The starting design was a helical minibinder of 68 residues, modelled against a helical surface of the large ribosomal subunit protein uL29. The structures described here and the effects on binding were all computed, and none was measured.

Target sequence: MALDKIQNLSDGELKTEEAKAAEQLFRLRFQQGLGNNEGVKNIRGLRKDVARIKTLESQRRLGIAKAPTETDAPTTKKKAKKG

Starting design: PSAMELMAAIFRTLPTALRTGEYRRGRRRVRRIVRQVRRVPSPDPRRMAMWLARDALLLLNTLIEMQN

Predicted complex (target, then binder):
């Protein structure tokens, strides 16, 4: 998922995209439980998209000043921050 | 409860929260289910139920923020 596609979205649009992705994730998990495995690859992609959206939301709350380190982003060192 | 029963409870909790708009109560219920999921002895079913719970909490948290 390219971050440049979501960087132009307003905070409201970003939250809307997060909700869409989260709803699709839940739906795909439900279908997987019913035996429909067609969406499994999409689940992995959607989780990555949601993580990127959440990171951008957090950076905007912090004033974007933290954004300069996106290249050493959580994918290299962090394990996606566990809740 | 088995991992299947715990996942079914999550599947029941989320639509109820969406219908009623009570996202914070739904989040609390899912968090309670997570405590039970941590006790599931089989690692693969435990991991699957935990992933489902994470996806449910993600949606509920997003909806709570959108209400603000």

The binder met the target with its first and third helices. From helix 1, I10, F11 and L14 gathered around the target's F26, and F11 also reached F30. From helix 3, L52 and A56 lay against the same F26, while W51, L52 and D55 met the target's R29. Farther along that helix, L58, L59, T62 and M66 followed the target's surface from E23 back to K15. Each design below carried one mutation relative to the template, the best design up to that point.

The first design carried L14V, in helix 1, where the leucine had rested against the target's F26. Introducing this mutation raised the binder's predicted affinity. The valine still touched F26, so the contacts alone did not explain the gain, although a shorter hydrophobic side chain may have fitted more easily beside the ring. This design became the template.

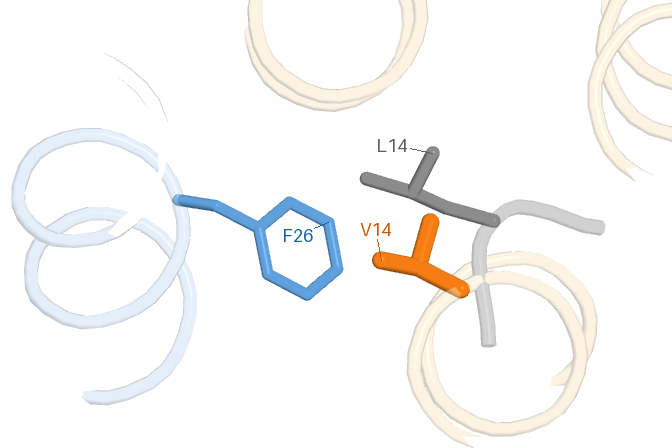
L14V is shown with the target's F26, with the old side chain in gray, the new one in orange and the target residue in blue. Dashes in these pictures mark polar contacts in a single prediction; the discussion ignores those that don't recur across predictions.

The mutation D55Q replaced a helix 3 aspartate that, in the template, lay against the target's R29 and formed salt bridges with both R29 and R47. Computationally, the binder carrying it bound far less favorably than the template. It could not be placed reliably on the target, so its contacts were unknown. Glutamine can form hydrogen bonds but is longer and uncharged, and the loss of a negative charge beside the arginines was the likely cause. D55 was retained.

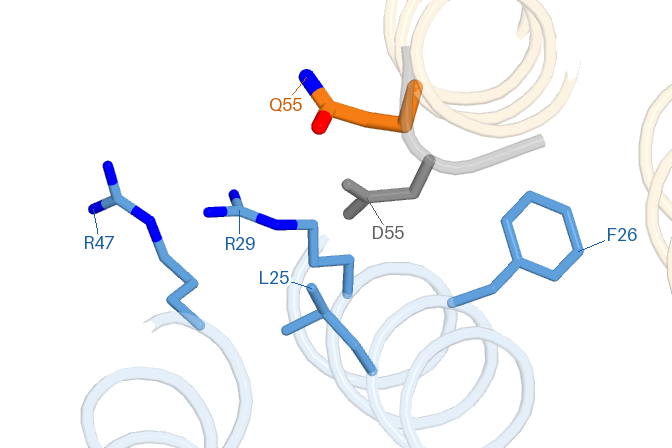
D55Q is shown with the target's L25, F26, R29 and R47.

One turn earlier in helix 3, L52E put a carboxylate in place of a leucine that had touched the target's F26 and R29. When evaluated, this design was predicted to bind much more weakly than the template, and it yielded no dependable model of the complex. Leucine can lie against both an aromatic ring and the aliphatic stem of an arginine. A glutamate there would probably have had to shed water with little compensation, even with a positive charge nearby.

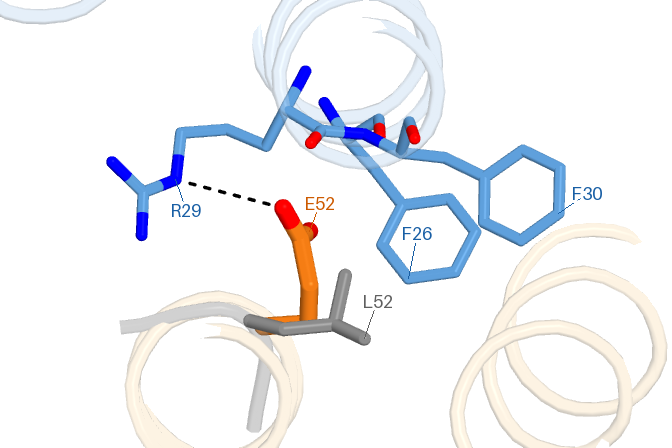
L52E is shown with the target's F26, R29 and F30.

The mutation A56F enlarged a helix 3 alanine whose methyl group had sat against the target's F26. Its computed effect on binding was strongly negative. The binder's position on the target became uncertain, leaving no contacts to interpret. Aromatic rings often pair well, but several binder side chains already surrounded F26, and there was probably no room for a much larger one. The template kept its alanine.

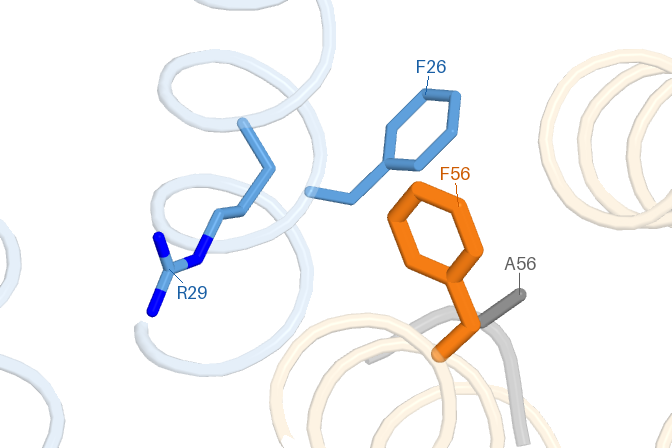
A56F is shown with the target's F26 and R29.

In helix 1, A8H changed an alanine that had made no consistent contact with the target. Here the mutation raised predicted binding. The histidine lay against the target's F30, which suggested that its ring had spanned a gap too wide for a methyl group and extended the interface. The design became the template, carrying both L14V and A8H.

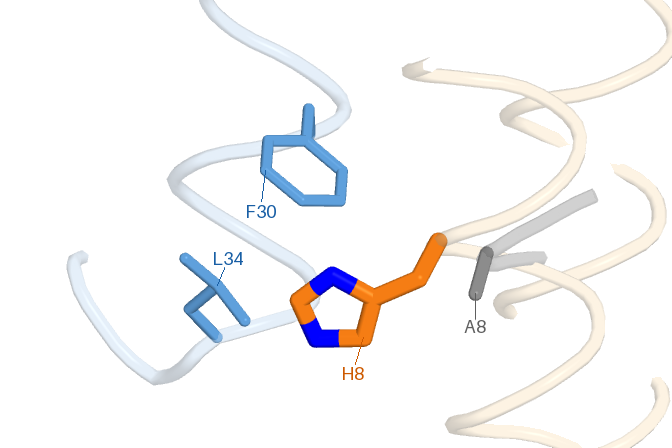
A8H is shown with the target's F30 and L34.

The next design carried M48H, at a helix 3 position where methionine had covered the target's Q32 and G33. Modelled binding was essentially unaffected. The histidine kept those contacts and added hydrogen bonds to the target's backbone at R29 and G33, while the binder's T62 lost its contact with the target's K15. The new bonds may only have repaid that loss or the cost of removing water from polar groups. The mutation was not carried forward.

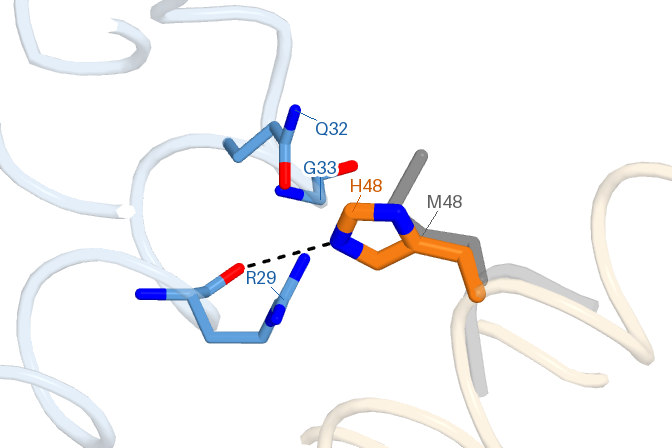
M48H is shown with the target's R29, Q32 and G33.

The mutation L52D returned to the binder's L52, which by then touched the target's F30 as well as F26 and R29. Introducing aspartate greatly lowered the predicted affinity. The new residue lay against R29 and formed a salt bridge with it, but touched neither phenylalanine. Elsewhere, the binder's W51 gained a contact with the target's R47, while its M7 parted from G33 and its M48 from Q32 and G33. As with glutamate, a charge was apparently a poor exchange for hydrophobic packing, even when it found a partner.

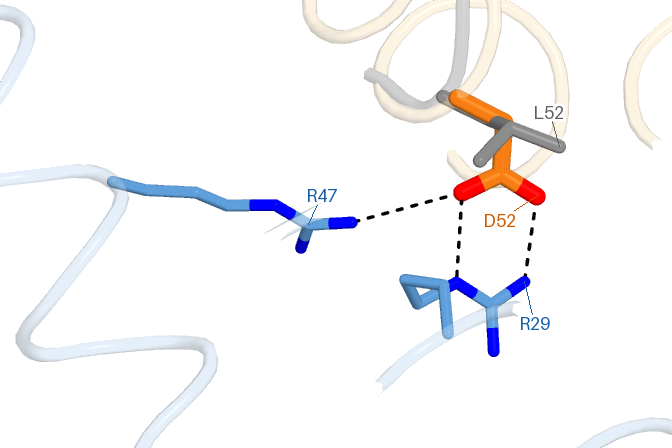
L52D is shown with the target's R29 and R47, with the old binder superimposed on the new pose.

Near the end of helix 3, E65D shortened a glutamate that formed a salt bridge with the target's K15 in the template. In the calculation, this binder bound comparably to the template. The aspartate preserved the salt bridge and also rested against the lysine, whose flexible side chain could presumably accommodate an acid of either length. The template kept E65.

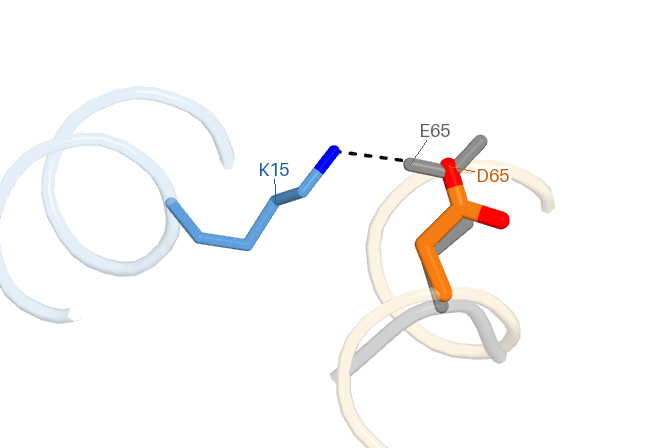
E65D is shown with the target's K15.

With L52G, the binder's leucine against the target's F26, R29 and F30 gave way to a residue with no side chain. This design was predicted to bind more weakly than the template. The glycine only grazed F26 and R29, probably leaving a hollow in the interface and perhaps loosening the helix. The penalty was smaller than with either acid, which suggested that a negative charge at this site cost more than an empty space.

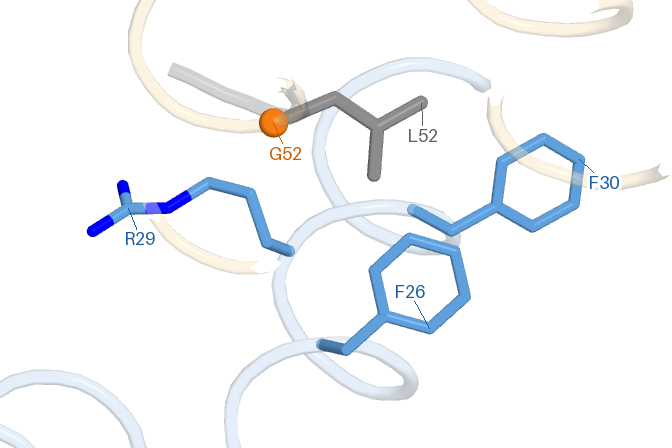
L52G is shown with the target's F26, R29 and F30.

The mutation L58I exchanged a helix 3 leucine, in contact with the target's A22 and V50, for its isomer. The predicted effect on binding was negative. Isoleucine made only glancing contact with the target's A22, V50 and K54, and the binder's M66 lost its contact with the target's T16. The binder's R54 was no longer close to the like charges of the target's R29 and R47, but any relief was evidently insufficient. Because the isomers are similarly hydrophobic, shape was the likely cause: leucine branches farther from the backbone and carries its bulk farther out.

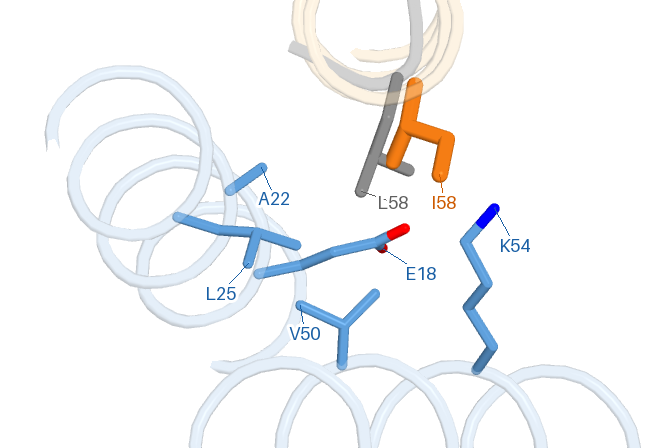
L58I is shown with the target's E18, A22, L25, V50 and K54.

Also in helix 3, W51E replaced a tryptophan that had lain against the target's R29. Here the mutation lowered computed binding. The glutamate formed a salt bridge with R29, but the binder's M7 lost the target's G33, and its M48 lost both Q32 and G33. With the binder's D55 already paired to that arginine, another acid may have been worth less than the nonpolar cover it displaced. The template was unchanged.

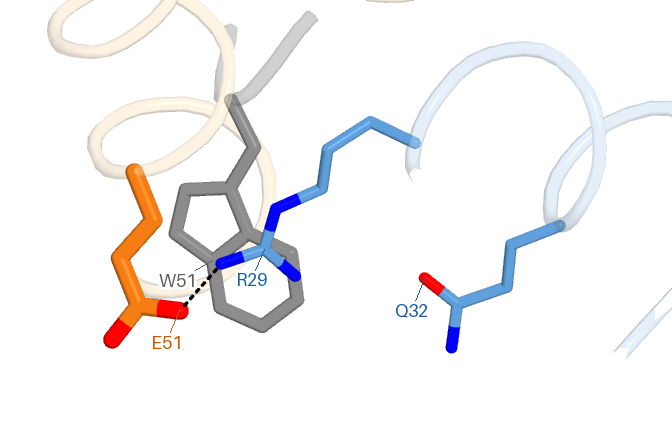
W51E is shown with the target's R29 and Q32.

In W51L, the same tryptophan beside the target's R29 became a leucine. Predicted binding to the target was enhanced. The leucine kept the contact with R29 and gained no new partner, so the reason could only be surmised: a compact aliphatic group may have suited the arginine's stem better than a broad indole ring. W51L joined L14V and A8H in the template.

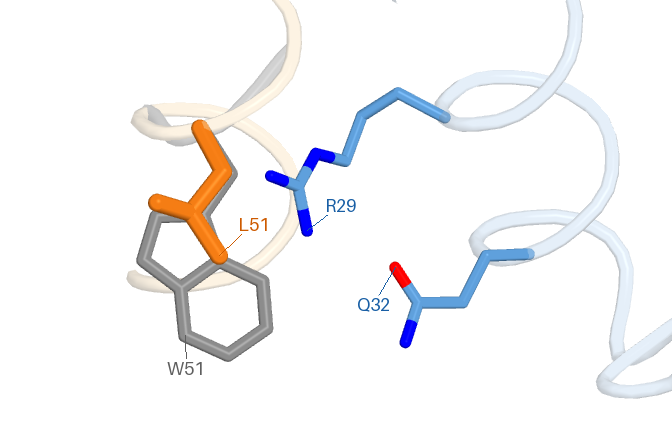
W51L is shown with the target's R29 and Q32.

The mutation D44R reversed a charge at the start of helix 3, where the aspartate had no lasting contact with the target. Introducing it left the predicted affinity about where it had been. The arginine found no regular partner either, and the position appeared to lie too far from the interface for its charge to matter. D44 stayed in the template.

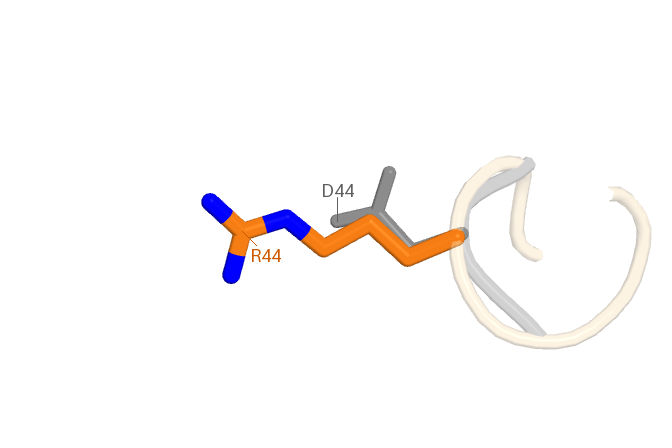
D44R is shown, with no target residue near enough to be drawn.

In A56K, the binder's alanine against the target's F26 became a long, flexible, positively charged residue. Computationally, this design bound much less favorably than the template, and no trustworthy arrangement of the complex emerged. Lysine and phenylalanine differ in chemistry but are both much larger than alanine, so crowding was the simplest explanation for the two results. Burial of the lysine's charge may have added to the cost.

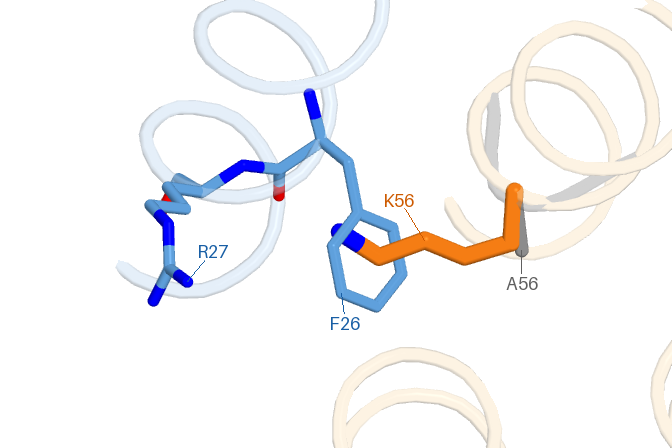
A56K is shown with the target's F26 and R27, with the variant superimposed on the earlier design's pose.

The mutation L51H altered the binder's recently introduced leucine, which rested on the target's R29. On evaluation, this binder was expected to bind more weakly than the template. Histidine still touched R29, so the difference was not one of partners. Taken with tryptophan and glutamate, the result suggested that the position favored an aliphatic surface over an aromatic or polar one. L51 was retained.

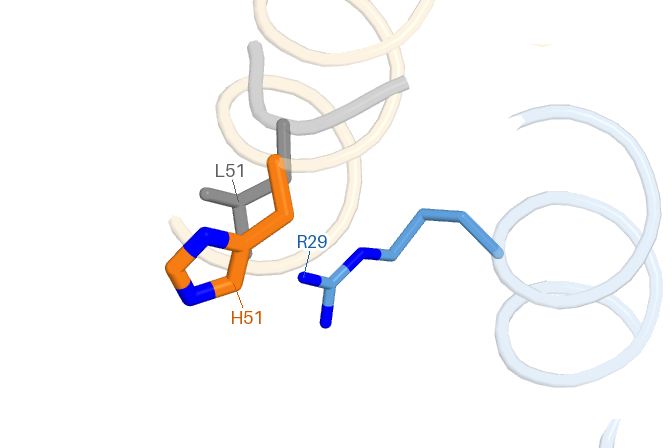
L51H is shown with the target's R29.

With D44P, proline replaced the aspartate at the start of helix 3, which had remained without steady contact with the target. The modelled effect on binding was neutral. Proline likewise did not engage the target, and it was probably tolerated because the first turn of a helix does not need the backbone amide hydrogen that proline lacks. The mutation was not adopted.

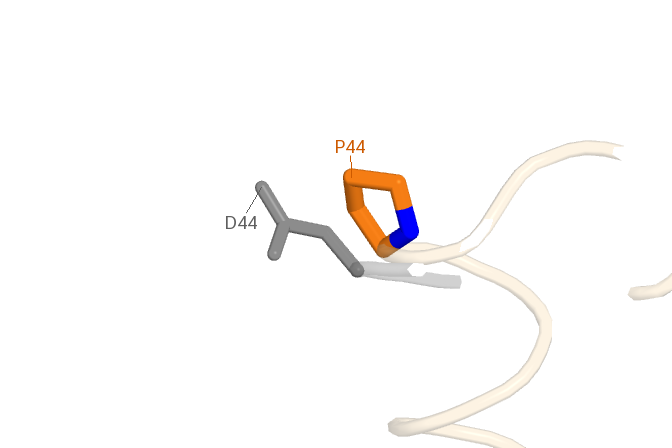
D44P is shown, with no target residue close enough to appear.

In helix 1, F11M replaced a phenylalanine that had touched the target's F26 and F30. Here the mutation reduced predicted binding. Methionine kept the contact with F30 but not with F26, and the binder's D55 also lost touch with F26. A flat, rigid ring seemed better able to span the target's aromatic side chains than a narrow, flexible thioether. The template kept F11.

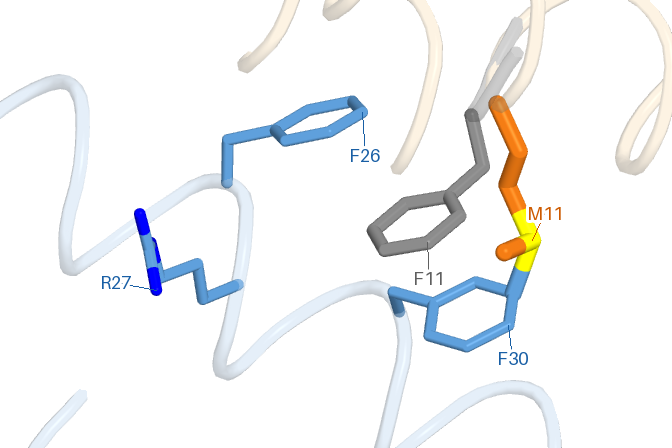
F11M is shown with the target's F26, R27 and F30.

The mutation L58R placed arginine where the binder's leucine had met the target's A22 and V50. Computed binding was diminished by it. The arginine still touched V50, but it lost A22 and brought its positive charge close to the target's K54. Repulsion probably compounded a poorer fit, at a site where isoleucine had also failed to reproduce leucine's packing.

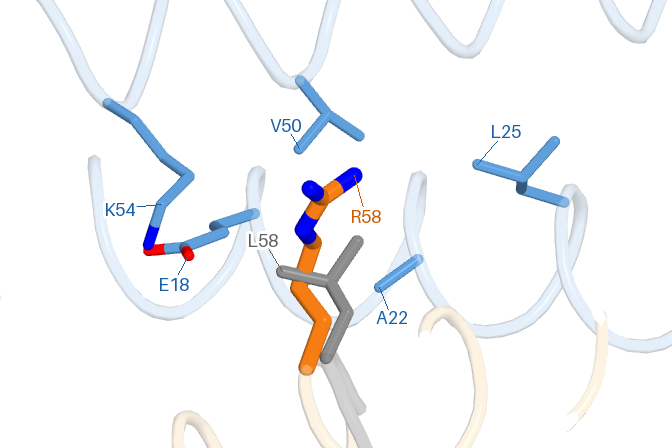
L58R is shown with the target's E18, A22, L25, V50 and K54.

The best design of the series combined L14V, A8H and W51L. It was predicted to bind far better than the starting design, and its interface was modelled with confidence.

Final design: PSAMELMHAIFRTVPTALRTGEYRRGRRRVRRIVRQVRRVPSPDPRRMAMLLARDALLLLNTLIEMQN

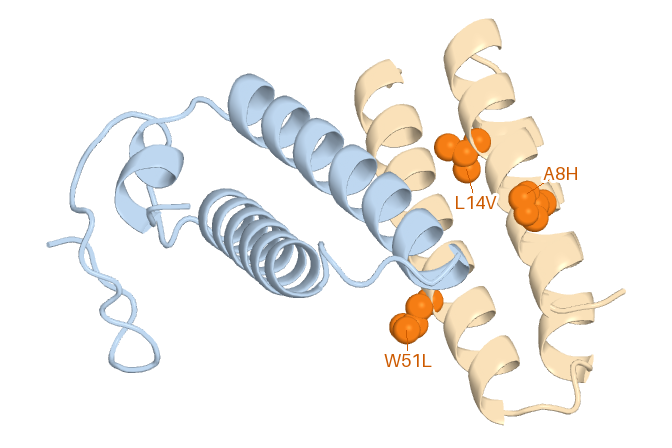
The final complex is shown with the target in pale blue, the binder in pale orange and the side chains that differ from the starting design as orange spheres.

Overall, the predictions favored a binder that enclosed the target's F26 and F30 in closely fitted, mostly nonpolar side chains. On helix 1, this meant phenylalanine at 11, valine in preference to leucine at 14, and histidine at 8 to reach F30. On helix 3, it meant leucine at 52 and a small residue, alanine, at 56. The target's R29 was best served by a salt bridge from the binder's D55, with leucines at 51 and 52 alongside, and the target's A22 and V50 by leucine at 58. The binder's I10, L59, T62 and M66 also lay in the interface but were not varied, while positions 44, 48 and 65 tolerated the substitutions tried without gain.

The predictions weighed most heavily against bulk at binder position 56, an acid at 52 and replacement of the aspartate at 55 with glutamine. They also disfavored glycine at 52, methionine at 11, glutamate or histidine at 51, and isoleucine or arginine at 58. Around the target's R29, they preferred keeping nonpolar packing to trading it for another salt bridge.